Client: The target is a putative pyridoxine 5'-phosphate oxidase superfamily flavin-nucleotide-binding protein from Actinokineospora, and the binder is a 65-residue minibinder.
Target sequence: MSTDQYPTDLLRLGFAEPPPATPPEDRPREPVRPRQPVLDRLTTPMVELITRMDRAFLATADADGECDFALCAGPPGFVHVLDDRRLACALLDQAPRLATLAANPRISVVLVDGRRGLHVNGHAGVVDDTWLRAAHPCLPPRFAGSRWVVVLVDEAYLHAGPFAG
Starting binder sequence: MEEEEEEEEEMDRLIDELVEILEENRDGEFVLRAIISALRYNSTRSPSPERLEKRLRERIRRRRR

A model of the two together, with the target as the first chain:
Amino acid sequence: MSTDQYPTDLLRLGFAEPPPATPPEDRPREPVRPRQPVLDRLTTPMVELITRMDRAFLATADADGECDFALCAGPPGFVHVLDDRRLACALLDQAPRLATLAANPRISVVLVDGRRGLHVNGHAGVVDDTWLRAAHPCLPPRFAGSRWVVVLVDEAYLHAGPFAG
Amino acid sequence: MEEEEEEEEEMDRLIDELVEILEENRDGEFVLRAIISALRYNSTRSPSPERLEKRLRERIRRRRR
């Protein structure tokens, strides 16, 4: 079967596990992140948080490594968990910003519910609803016809805000 | 030159949209730090996320005046 019907980025997501994507050692001493375990999968509390969200911040980089981003919004469920290592975000308005995923599939998804942030780091590609729904027929029908960012989860962790208790 | 102006104008619109989201959130500083951390995770050019952070913080200050 020709792969012309599958975005190249989605096929690449299965080939290599990226190295741990920690930034270079630069030693900022501020406690900008809480001491939450970094996991290689989505837990039930993470899935529950994802399902409630009505907005998501997608951090990317272009082919030259310059930072880029997309701001995505939709009714709860527009970020759909496919399994504990994959999620899909319906794109309503931001597909042109995410075209850089073809050259650089690295992505971070940040979801904030007022007290906590969920960070999901991984690799992603953009696919049409037809292709994703054929593989995952349980996708919510109200997003039929959208485009999806499918993220293969490399790591996930919760980030508590200063007022989370 | 015309291409650079279009990219900068689009980036300004996105910055305004992001600032509105930050101002709607009770913990806007928390959200900003989380966003910048995510940008640093993916960027390989050292000053790129910091330039965006400076623009966001400057825009927040302007809107408060």
């Amino acid at each position: 079967m020709s792969t012309d019907q599958y975005p190249t980025d989605l096929l690449r997501l299965g080939f290599a596990e990226p190295p741990p994507a920690t930034p270079p050692e630069d030693r900022p001493r501020e406690p900008v992140r809480p001491r939450q375990p970094v996991l290689d999968r989505l837990t039930t509390p993470m899935v529950e948080l994802i399902t409630r969200m009505d907005r998501a911040f997608l951090a990317t980089a272009d082919a030259d490594g310059e930072c880029d981003f997309a701001l995505c919004a939709g009714p709860p469920g527009f970020v759909h968990v496919l399994d504990d290592r994959r999620l899909a975000c319906a794109l309503l308005d931001q597909a042109p910003r995410l075209a850089t995923l073809a050259a650089n599939p690295r992505i971070s998804v940040v979801l904030v519910d007022g007290r906590r942030g969920l960070h999901v780091n991984g690799h992603a590609g953009v696919v049409d609803d037809t292709w994703l729904r054929a593989a995952h027929p349980c996708l919510p029908p109200r997003f039929a016809g959208s485009r999806w960012v499918v993220v293969l989860v490399d790591e996930a962790y919760l980030h508590a805000g200063p007022f989370a208790g | 030159m015309e291409e650079e102006e279009e990219e900068e104008e689009e980036m300004d619109r996105l910055i305004d949209e992001l600032v509105e989201i930050l101002e709607e959130n009770r913990d806007g500083e928390f959200v900003l730090r989380a966003i910048i951390s995510a940008l640093r995770y993916n960027s390989t050019r050292s000053p790129s996320p910091e330039r965006l952070e400076k623009r966001l913080r400057e825009r927040i200050r302007r809107r408060r005046r």
How does the starting design sit?

Consultant: It uses three helices. Helix 1 lays L14, L18 and I21 over a greasy patch made by the target's F57, F69 and L71, with E10 and E24 forming salt bridges to the target's R97 and R55. Helix 2 crosses the target's strands: F30 sits near the target's R116 and H159, I35 on its F57, and N42 on its T60, R106 and I107. In the loop that follows, T44 pairs backbone to backbone with the target's G65, while R45 and R51 reach its E66. All of this is modelled: structures and verdicts on binding alike are predictions of interface quality, with no experiment behind them.

Client: Step 1 applies A34L/I35T/N42V to the starting design, all in helix 2. What happens?

Consultant: The triple mutant is expected to be a much weaker binder, so the starting design stays the working design. Before the change, A34 only grazes the target's V110, H119 and H159, I35 rests on its F57, and N42's side chain hydrogen-bonds to S108 and to the backbone of A59 and I107. Afterwards the model finds no placement it can trust, so there are no new contacts to read. I35T may contribute, since threonine is smaller and more polar than isoleucine against a phenylalanine, but the three changes can't be separated here.

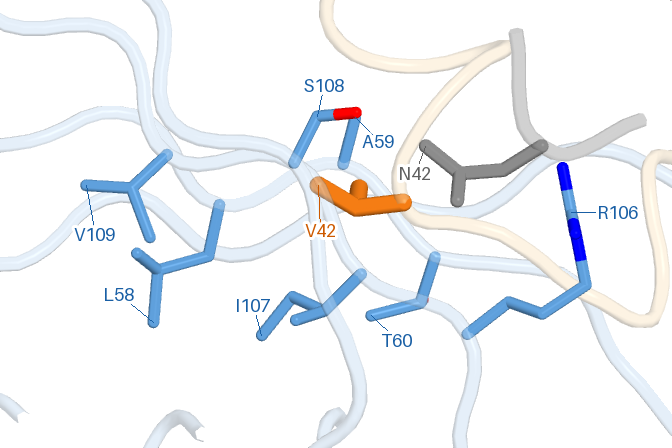
N42V, with the variant laid onto the earlier design's pose (old side chain gray, new one orange, target residues blue), near the target's A59, T60, R106, I107 and S108. These views use one predicted model apiece and draw its polar contacts as dashes; the text counts only contacts that most of the models share.

Client: Step 2 goes back to the starting design and tries E23M/I35T/Y41R. E23 is in helix 1, the other two in helix 2. Is that favorable?

Consultant: No, it is computed to be highly unfavorable, and the working design is unchanged. E23 has no lasting contact with the target to lose. I35 again gives up its place on the target's F57, and Y41 starts out against the target's A21 and N121, with its backbone hydrogen-bonded to R106. Once more no reliable pose emerges. I35T is common to both steps so far, which makes it a suspect but not a proven cause.

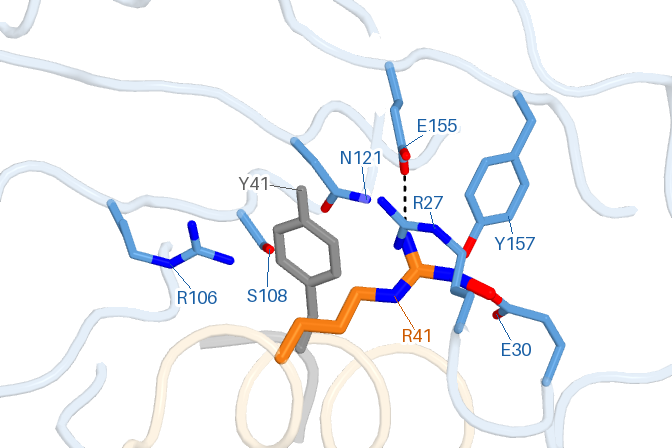
Y41R, shown with the target's R106, S108, N121, E155 and Y157.

Client: Step 3 makes E7R/I21M/R26E on the starting design. Two of these are in helix 1, and R26 is in the loop after it. How does that fare?

Consultant: This one is expected to be a stronger binder, and it becomes the working design, carrying all three mutations forward. E7 touches nothing steadily, and R7 merely brushes the target's D68. M21 keeps I21's contact with the target's L71 and adds R55. R26 had no steady partner, whereas E26 forms a salt bridge with the target's R115. That new pairing of opposite charges is a plausible source of the gain, though the step doesn't isolate it. Small contacts from D27 and F30 to the target's F163 and P162 disappear.

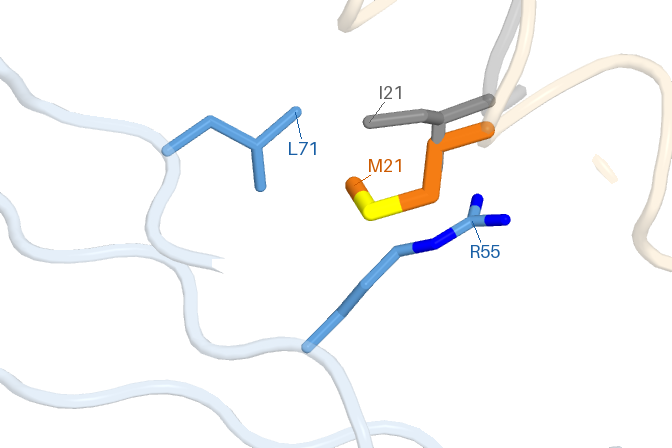
I21M beside the target's R55 and L71.

Client: Step 4 adds E17Y/M21F/A38V to that. E17 and M21 are in helix 1, A38 in helix 2. Better or worse?

Consultant: Far worse, by prediction, so the mutations are dropped. In the working design E17 skims the target's L71, M21 lies on its R55 and L71, and A38 lightly meets its A59, S108 and V110. The mutant yields no dependable pose. All three new side chains are larger than the old ones, so crowding is possible, but nothing in the model shows which, if any, is at fault.

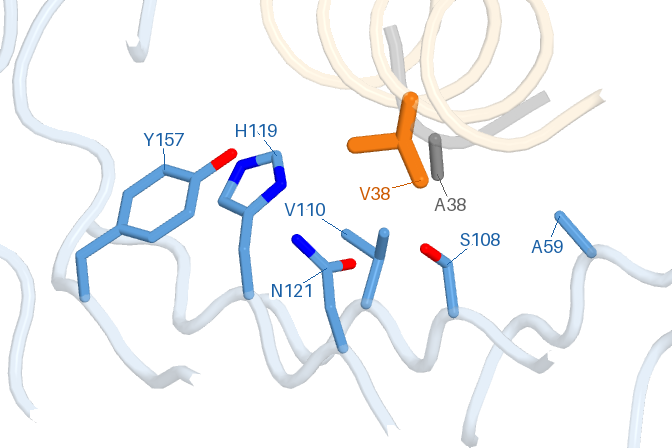
A38V near the target's A59, S108, V110, H119, N121 and Y157.

Client: For step 5, the working design takes E24R/F30Y/R45N, one change each in helix 1, helix 2 and the following loop. What is the verdict?

Consultant: It is expected to be a weaker binder, and the working design stands. R24 replaces a salt bridge with a like charge close to the target's R55. N45 loses R45's salt bridge with the target's E66 and its backbone pairing with G65. Y30, by contrast, keeps most of F30's packing and gains hydrogen bonds to the target's H159 and to the backbone of G117. The lost charge pairs probably outweigh those gains.

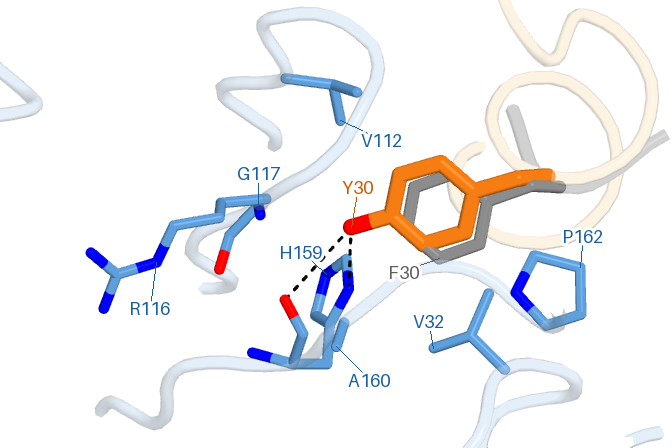
F30Y among the target's V32, V112, R116, G117, H159, A160 and P162.

Client: Step 6 tries N25A/Y41R/S43T. N25 and S43 are in loops, Y41 at the end of helix 2. Does it help?

Consultant: It is computed to be neither favorable nor unfavorable, about level with the working design, which therefore stays. A25 loses the side-chain hydrogen bond N25 made to the backbone of the target's G114. R41 keeps the backbone hydrogen bond to R106 and gains a salt bridge with the target's E155, but sits near R106's like charge. T43 stays on the target's C67 without S43's hydrogen bond to the backbone of G65. Gains and losses seem to cancel.

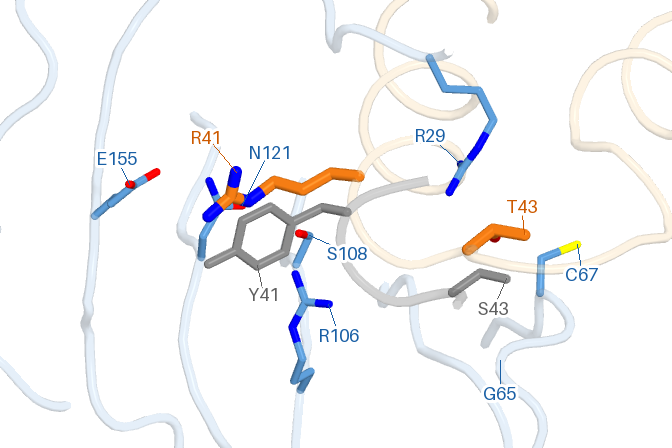
Y41R and S43T, with the target's G65, C67, R106, S108, N121 and E155.

Client: Step 7 places A34L/S37E/N42V on the working design, all in helix 2. A34L and N42V have appeared before, beside I35T. And now?

Consultant: Now the set is expected to be a stronger binder, and the working design takes on all three. L34 settles firmly on the target's V110, H119 and H159, where A34 only skimmed them. S37 barely met Y157, while E37 hydrogen-bonds to it and forms a salt bridge with the target's R35. V42 gives up N42's hydrogen bonds but packs against A59, T60, A61, R106, I107 and S108. Fuller greasy contact plus a new charge pair may explain the gain, with credit shared among the three.

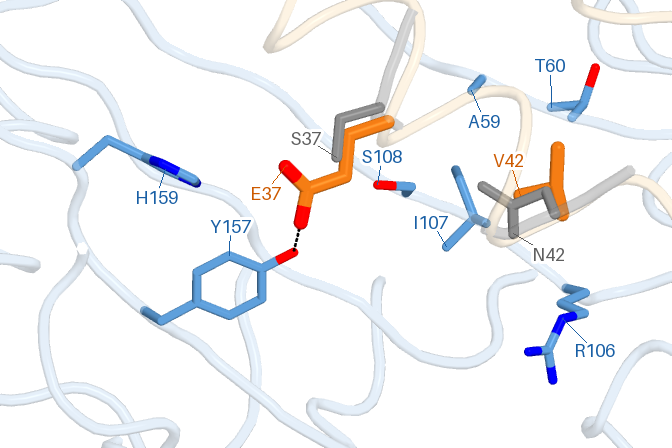
S37E and N42V near the target's A59, T60, R106, I107, S108, Y157 and H159.

Client: Step 8 is V31L/Y41R/E50A, two changes in helix 2 and one in helix 3. How does it compare?

Consultant: There is no real difference in the prediction, so the working design is kept. L31 covers the target's V112 just as V31 did, and residue 50 has no steady contact either way. R41 gives up Y41's packing on R106, I107 and S108 for a salt bridge with the target's E155, still close to R106's like charge. That looks like an even trade.

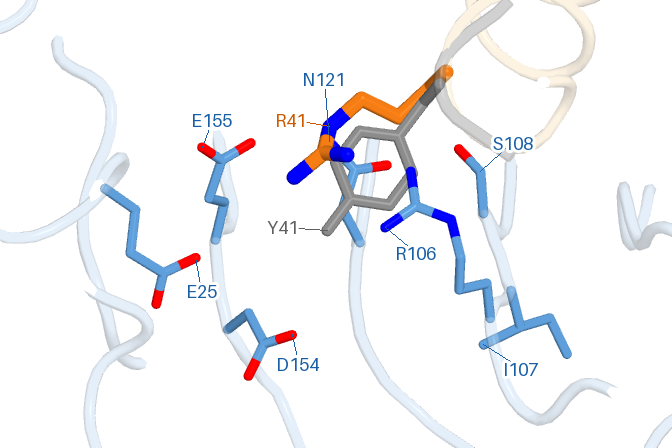
Y41R with the target's R106, I107, S108, N121, D154 and E155.

Client: Step 9 brings E17R/L18I/S43T: two neighbors in helix 1 and a loop residue. What does the model say?

Consultant: It says this is a much weaker binder, and none of it is kept. R17 grazes the target's L71 as E17 did. I18 holds on to F57 and F69 but loses L71. T43 lies on the target's C67, having lost S43's hydrogen bond to the backbone of G65. These are modest changes, and they don't account for so large a drop.

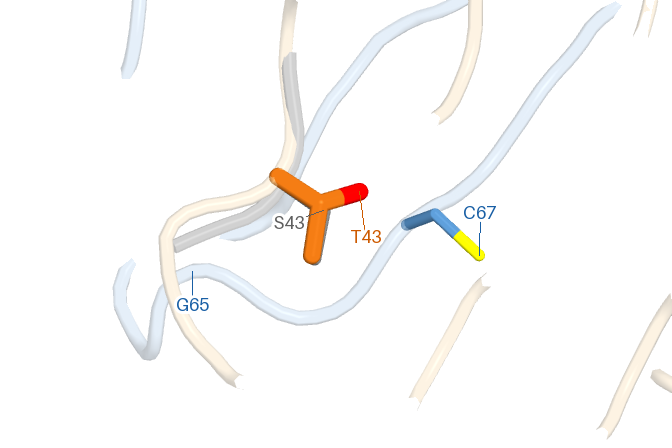
S43T beside the target's G65 and C67.

Client: Step 10 offers N25Q/I35H/V42F, with N25 in the loop and the others in helix 2. Favorable?

Consultant: Strongly unfavorable, as computed, and the working design stays. Q25 only brushes the target's V112 and G114, without N25's hydrogen bond. H35 remains on the target's F57, and F42 touches the same six residues as V42. Nearby, Y41 loses its backbone hydrogen bond to R106, and R45 its bond to the backbone of D64. A more polar ring at 35 may suit that greasy spot poorly, but the combination leaves this open.

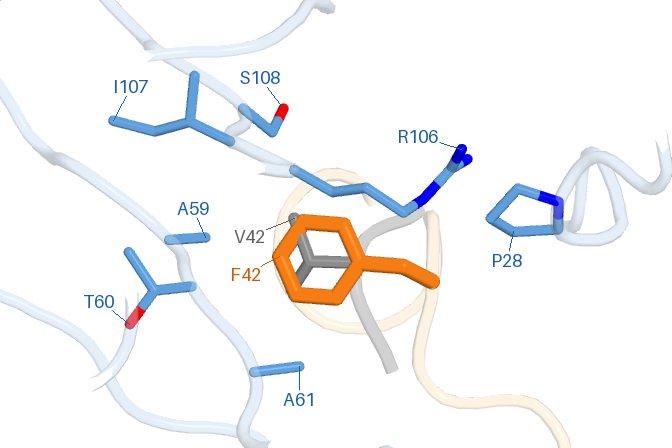
V42F among the target's P28, A59, T60, A61, R106, I107 and S108.

Client: In step 11 the mutations are V42L/R45E/L52F, in helix 2, the loop and helix 3. What becomes of the working design?

Consultant: It stays, because the variant is expected to be a far weaker binder. L42 loses touch with the target's A61 and S108, though its backbone now hydrogen-bonds to R106. F52 remains on the target's F69. E45 has no steady contact, whereas R45 had a salt bridge with E66. Putting a negative charge where the target is also negative is the likeliest problem, though E10's salt bridge with R97 vanishes too.

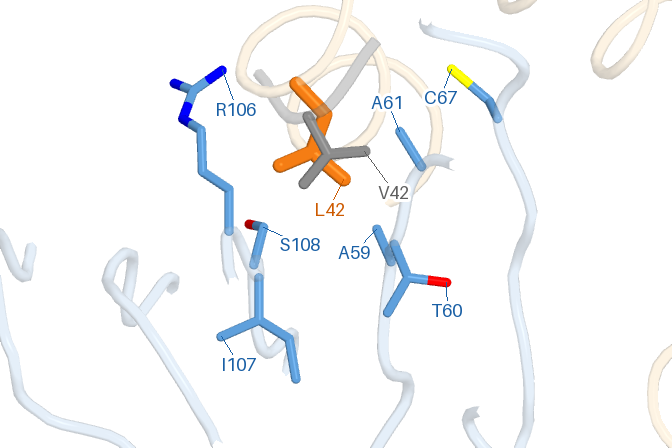
V42L near the target's A59, T60, A61, C67, R106, I107 and S108.

Client: Step 12 tests L14F/Y41K/P49Q, one in each helix. Where does that land?

Consultant: Far below the working design in predicted binding, so it is set aside. The whole pose shifts. F14 spreads over the target's F57, F69, A70 and L71 but leaves R97, and L18 loses F69 and L71. K41 forms a salt bridge with E155, much as R41 did, and Q49 still meets the target's C67. The larger ring at 14 may push helix 1 out of place, but that is only one reading.

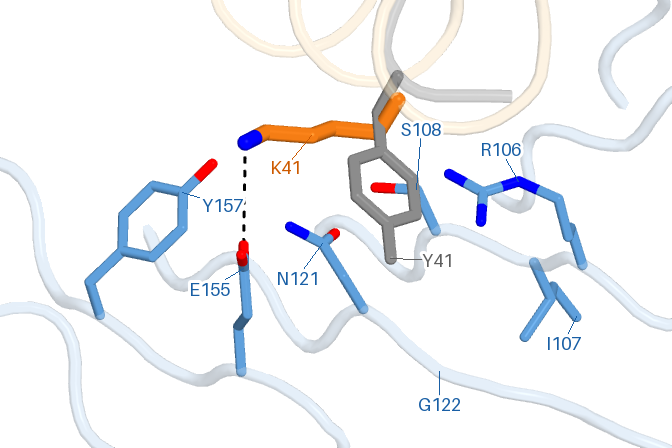
Y41K with the target's R106, I107, S108, N121, G122, E155 and Y157.

Client: Step 13 is L34H/I35L/S48W, with two neighbors in helix 2 and one residue in helix 3. Any good?

Consultant: The prediction is a much weaker binder, and the working design holds. H34 still meets the target's H119 and H159 but leaves V110. L35 stays on F57. W48 keeps a hydrogen bond to the backbone of C67 but loses S48's contacts with the target's E66. Swapping a greasy side chain for a polar one at 34 could hurt, as could the lost contact with E66.

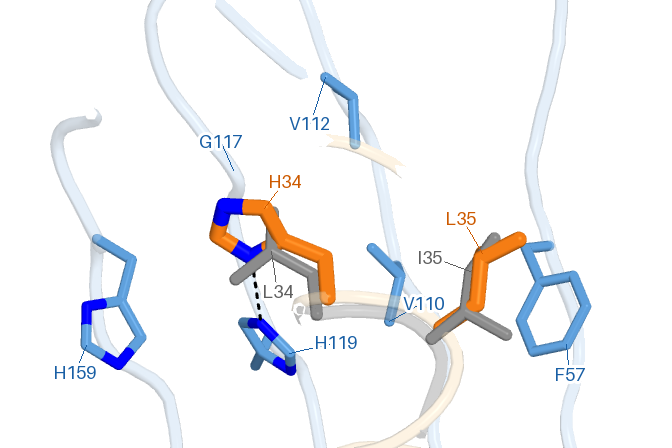
L34H and I35L with the target's F57, V110, V112, G117, H119 and H159.

Client: Step 14 keeps to helix 1 with L14V/E17Q/E24N. Stronger or weaker?

Consultant: Weaker, by expectation, though not drastically, and the working design remains. V14 still covers the target's F69 and reaches A70 and L71, but it drops R97. Q17 sits more firmly on L71. N24 has no steady contact where E24 held a salt bridge with the target's R55, and E10's bridge to R97 goes as well. Losing charge pairs is the simplest explanation.

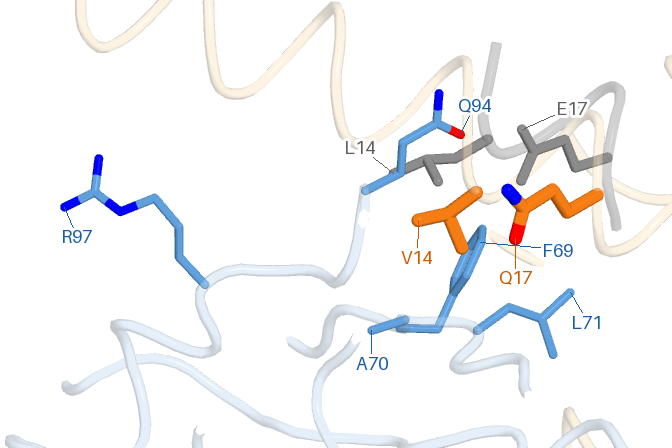
L14V and E17Q beside the target's F69, A70, L71, Q94 and R97.

Client: Step 15 has E17G/E24I/F30I, two in helix 1 and one at the start of helix 2. How does it do?

Consultant: Very poorly: it is computed to be highly unfavorable, and the working design is untouched. The pose moves. G17 and I24 touch nothing steadily, so the salt bridge to the target's R55 is gone. I30 rests on P162 instead of F30's R115, R116 and H159, and L14 leaves F69 and R97. Losing both a charge and an aromatic ring probably loosens the fit, but the shares are unknown.

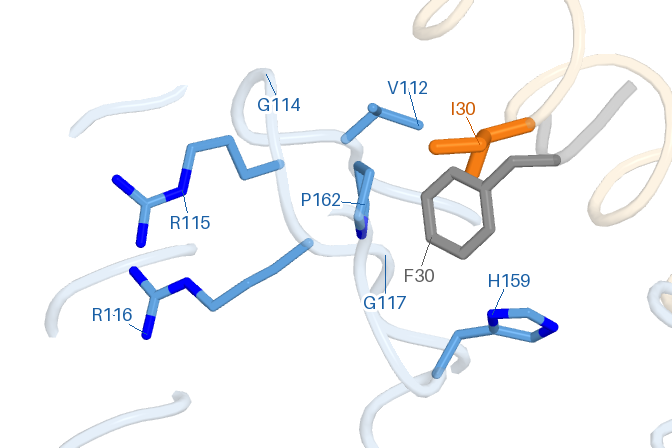
F30I near the target's V112, G114, R115, R116, G117, H159 and P162.

Client: Step 16 puts L34H/V42I/T44S on the working design, in helix 2 and the loop after it. Does that improve it?

Consultant: No, it is expected to be a far weaker binder, and nothing carries over. H34 again swaps V110 for V112 and G117 while holding H119 and H159. I42 keeps all of V42's contacts and adds a backbone hydrogen bond to R106. S44, however, loses the backbone pairing with the target's G65, and E10 its salt bridge with R97. A polar residue at 34 is again a reasonable suspect, though not the only one.

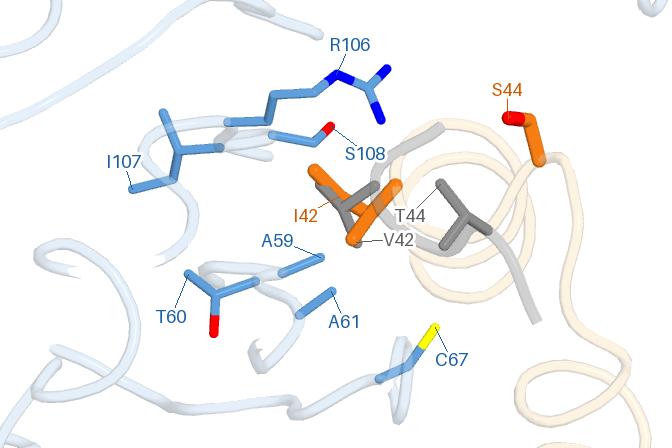
V42I and T44S with the target's A59, T60, A61, C67, R106, I107 and S108.

Client: Step 17 applies M11R/L39F/R45Y, in helix 1, helix 2 and the loop. What is the result?

Consultant: It is expected to be a weaker binder, so the working design is kept. R11 has no steady contact where M11 lay on the target's F69. F39 holds F57, A59 and C67 and adds D68 and F69. Y45 rests on the target's P23 and loses R45's salt bridge with E66. The wider reach of F39 apparently doesn't make up for the other two losses.

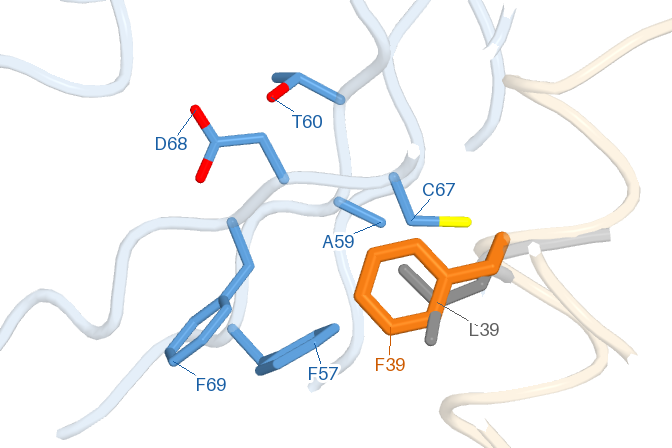
L39F among the target's F57, A59, T60, C67, D68 and F69.

Client: So which design comes out on top?

Consultant: The working design from step 7, which is the starting design plus E7R/I21M/R26E/A34L/S37E/N42V. It is expected to be a far stronger binder than the start, with a confidently modelled interface.
Final binder sequence: MEEEEEREEEMDRLIDELVEMLEENEDGEFVLRLIIEALRYVSTRSPSPERLEKRLRERIRRRRR

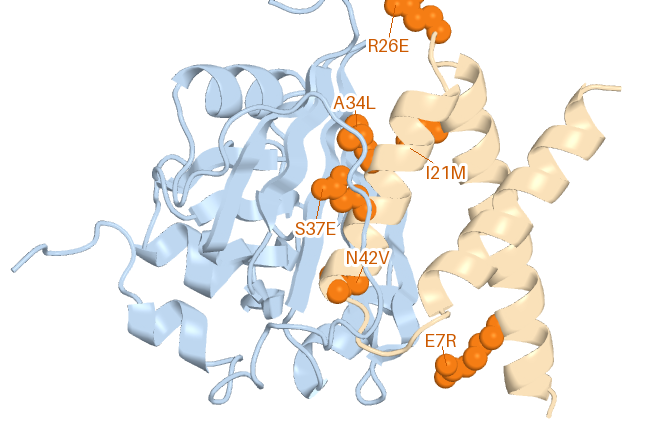
The whole final complex, target pale blue and binder pale orange, with the side chains that differ from the start as orange spheres.

Client: What, then, does this target want from a binder?

Consultant: The predictions favor a greasy core ringed by well-matched charges. In helix 1, M11, L14, L18 and M21 should stay hydrophobic to cover the target's F57, F69 and L71. In helix 2, L34, I35, L39 and V42 do the same work over V110, F57, C67 and the strand around I107, and F30 is best left aromatic.

Around that core, acids suit the target's arginines: E10 for R97, E24 for R55, E26 for R115 and E37 for R35. Arginines at 45 and 51 suit its E66. Every replacement tried at 24 or 45 came in a losing set. T44 is worth keeping for its backbone pairing with G65.

The changes to avoid are polar residues at 34 and 35, since histidine at 34 and threonine or histidine at 35 appear only in steps that fall far behind. At 42, valine belongs to a winning set, while leucine, isoleucine and phenylalanine appear only in losing ones, even where contacts are preserved. Position 41 is more forgiving, as arginine twice came out level with tyrosine. S43T is unresolved, level once and far behind once. Because the mutations always came in threes, these are leanings rather than proofs for any single residue.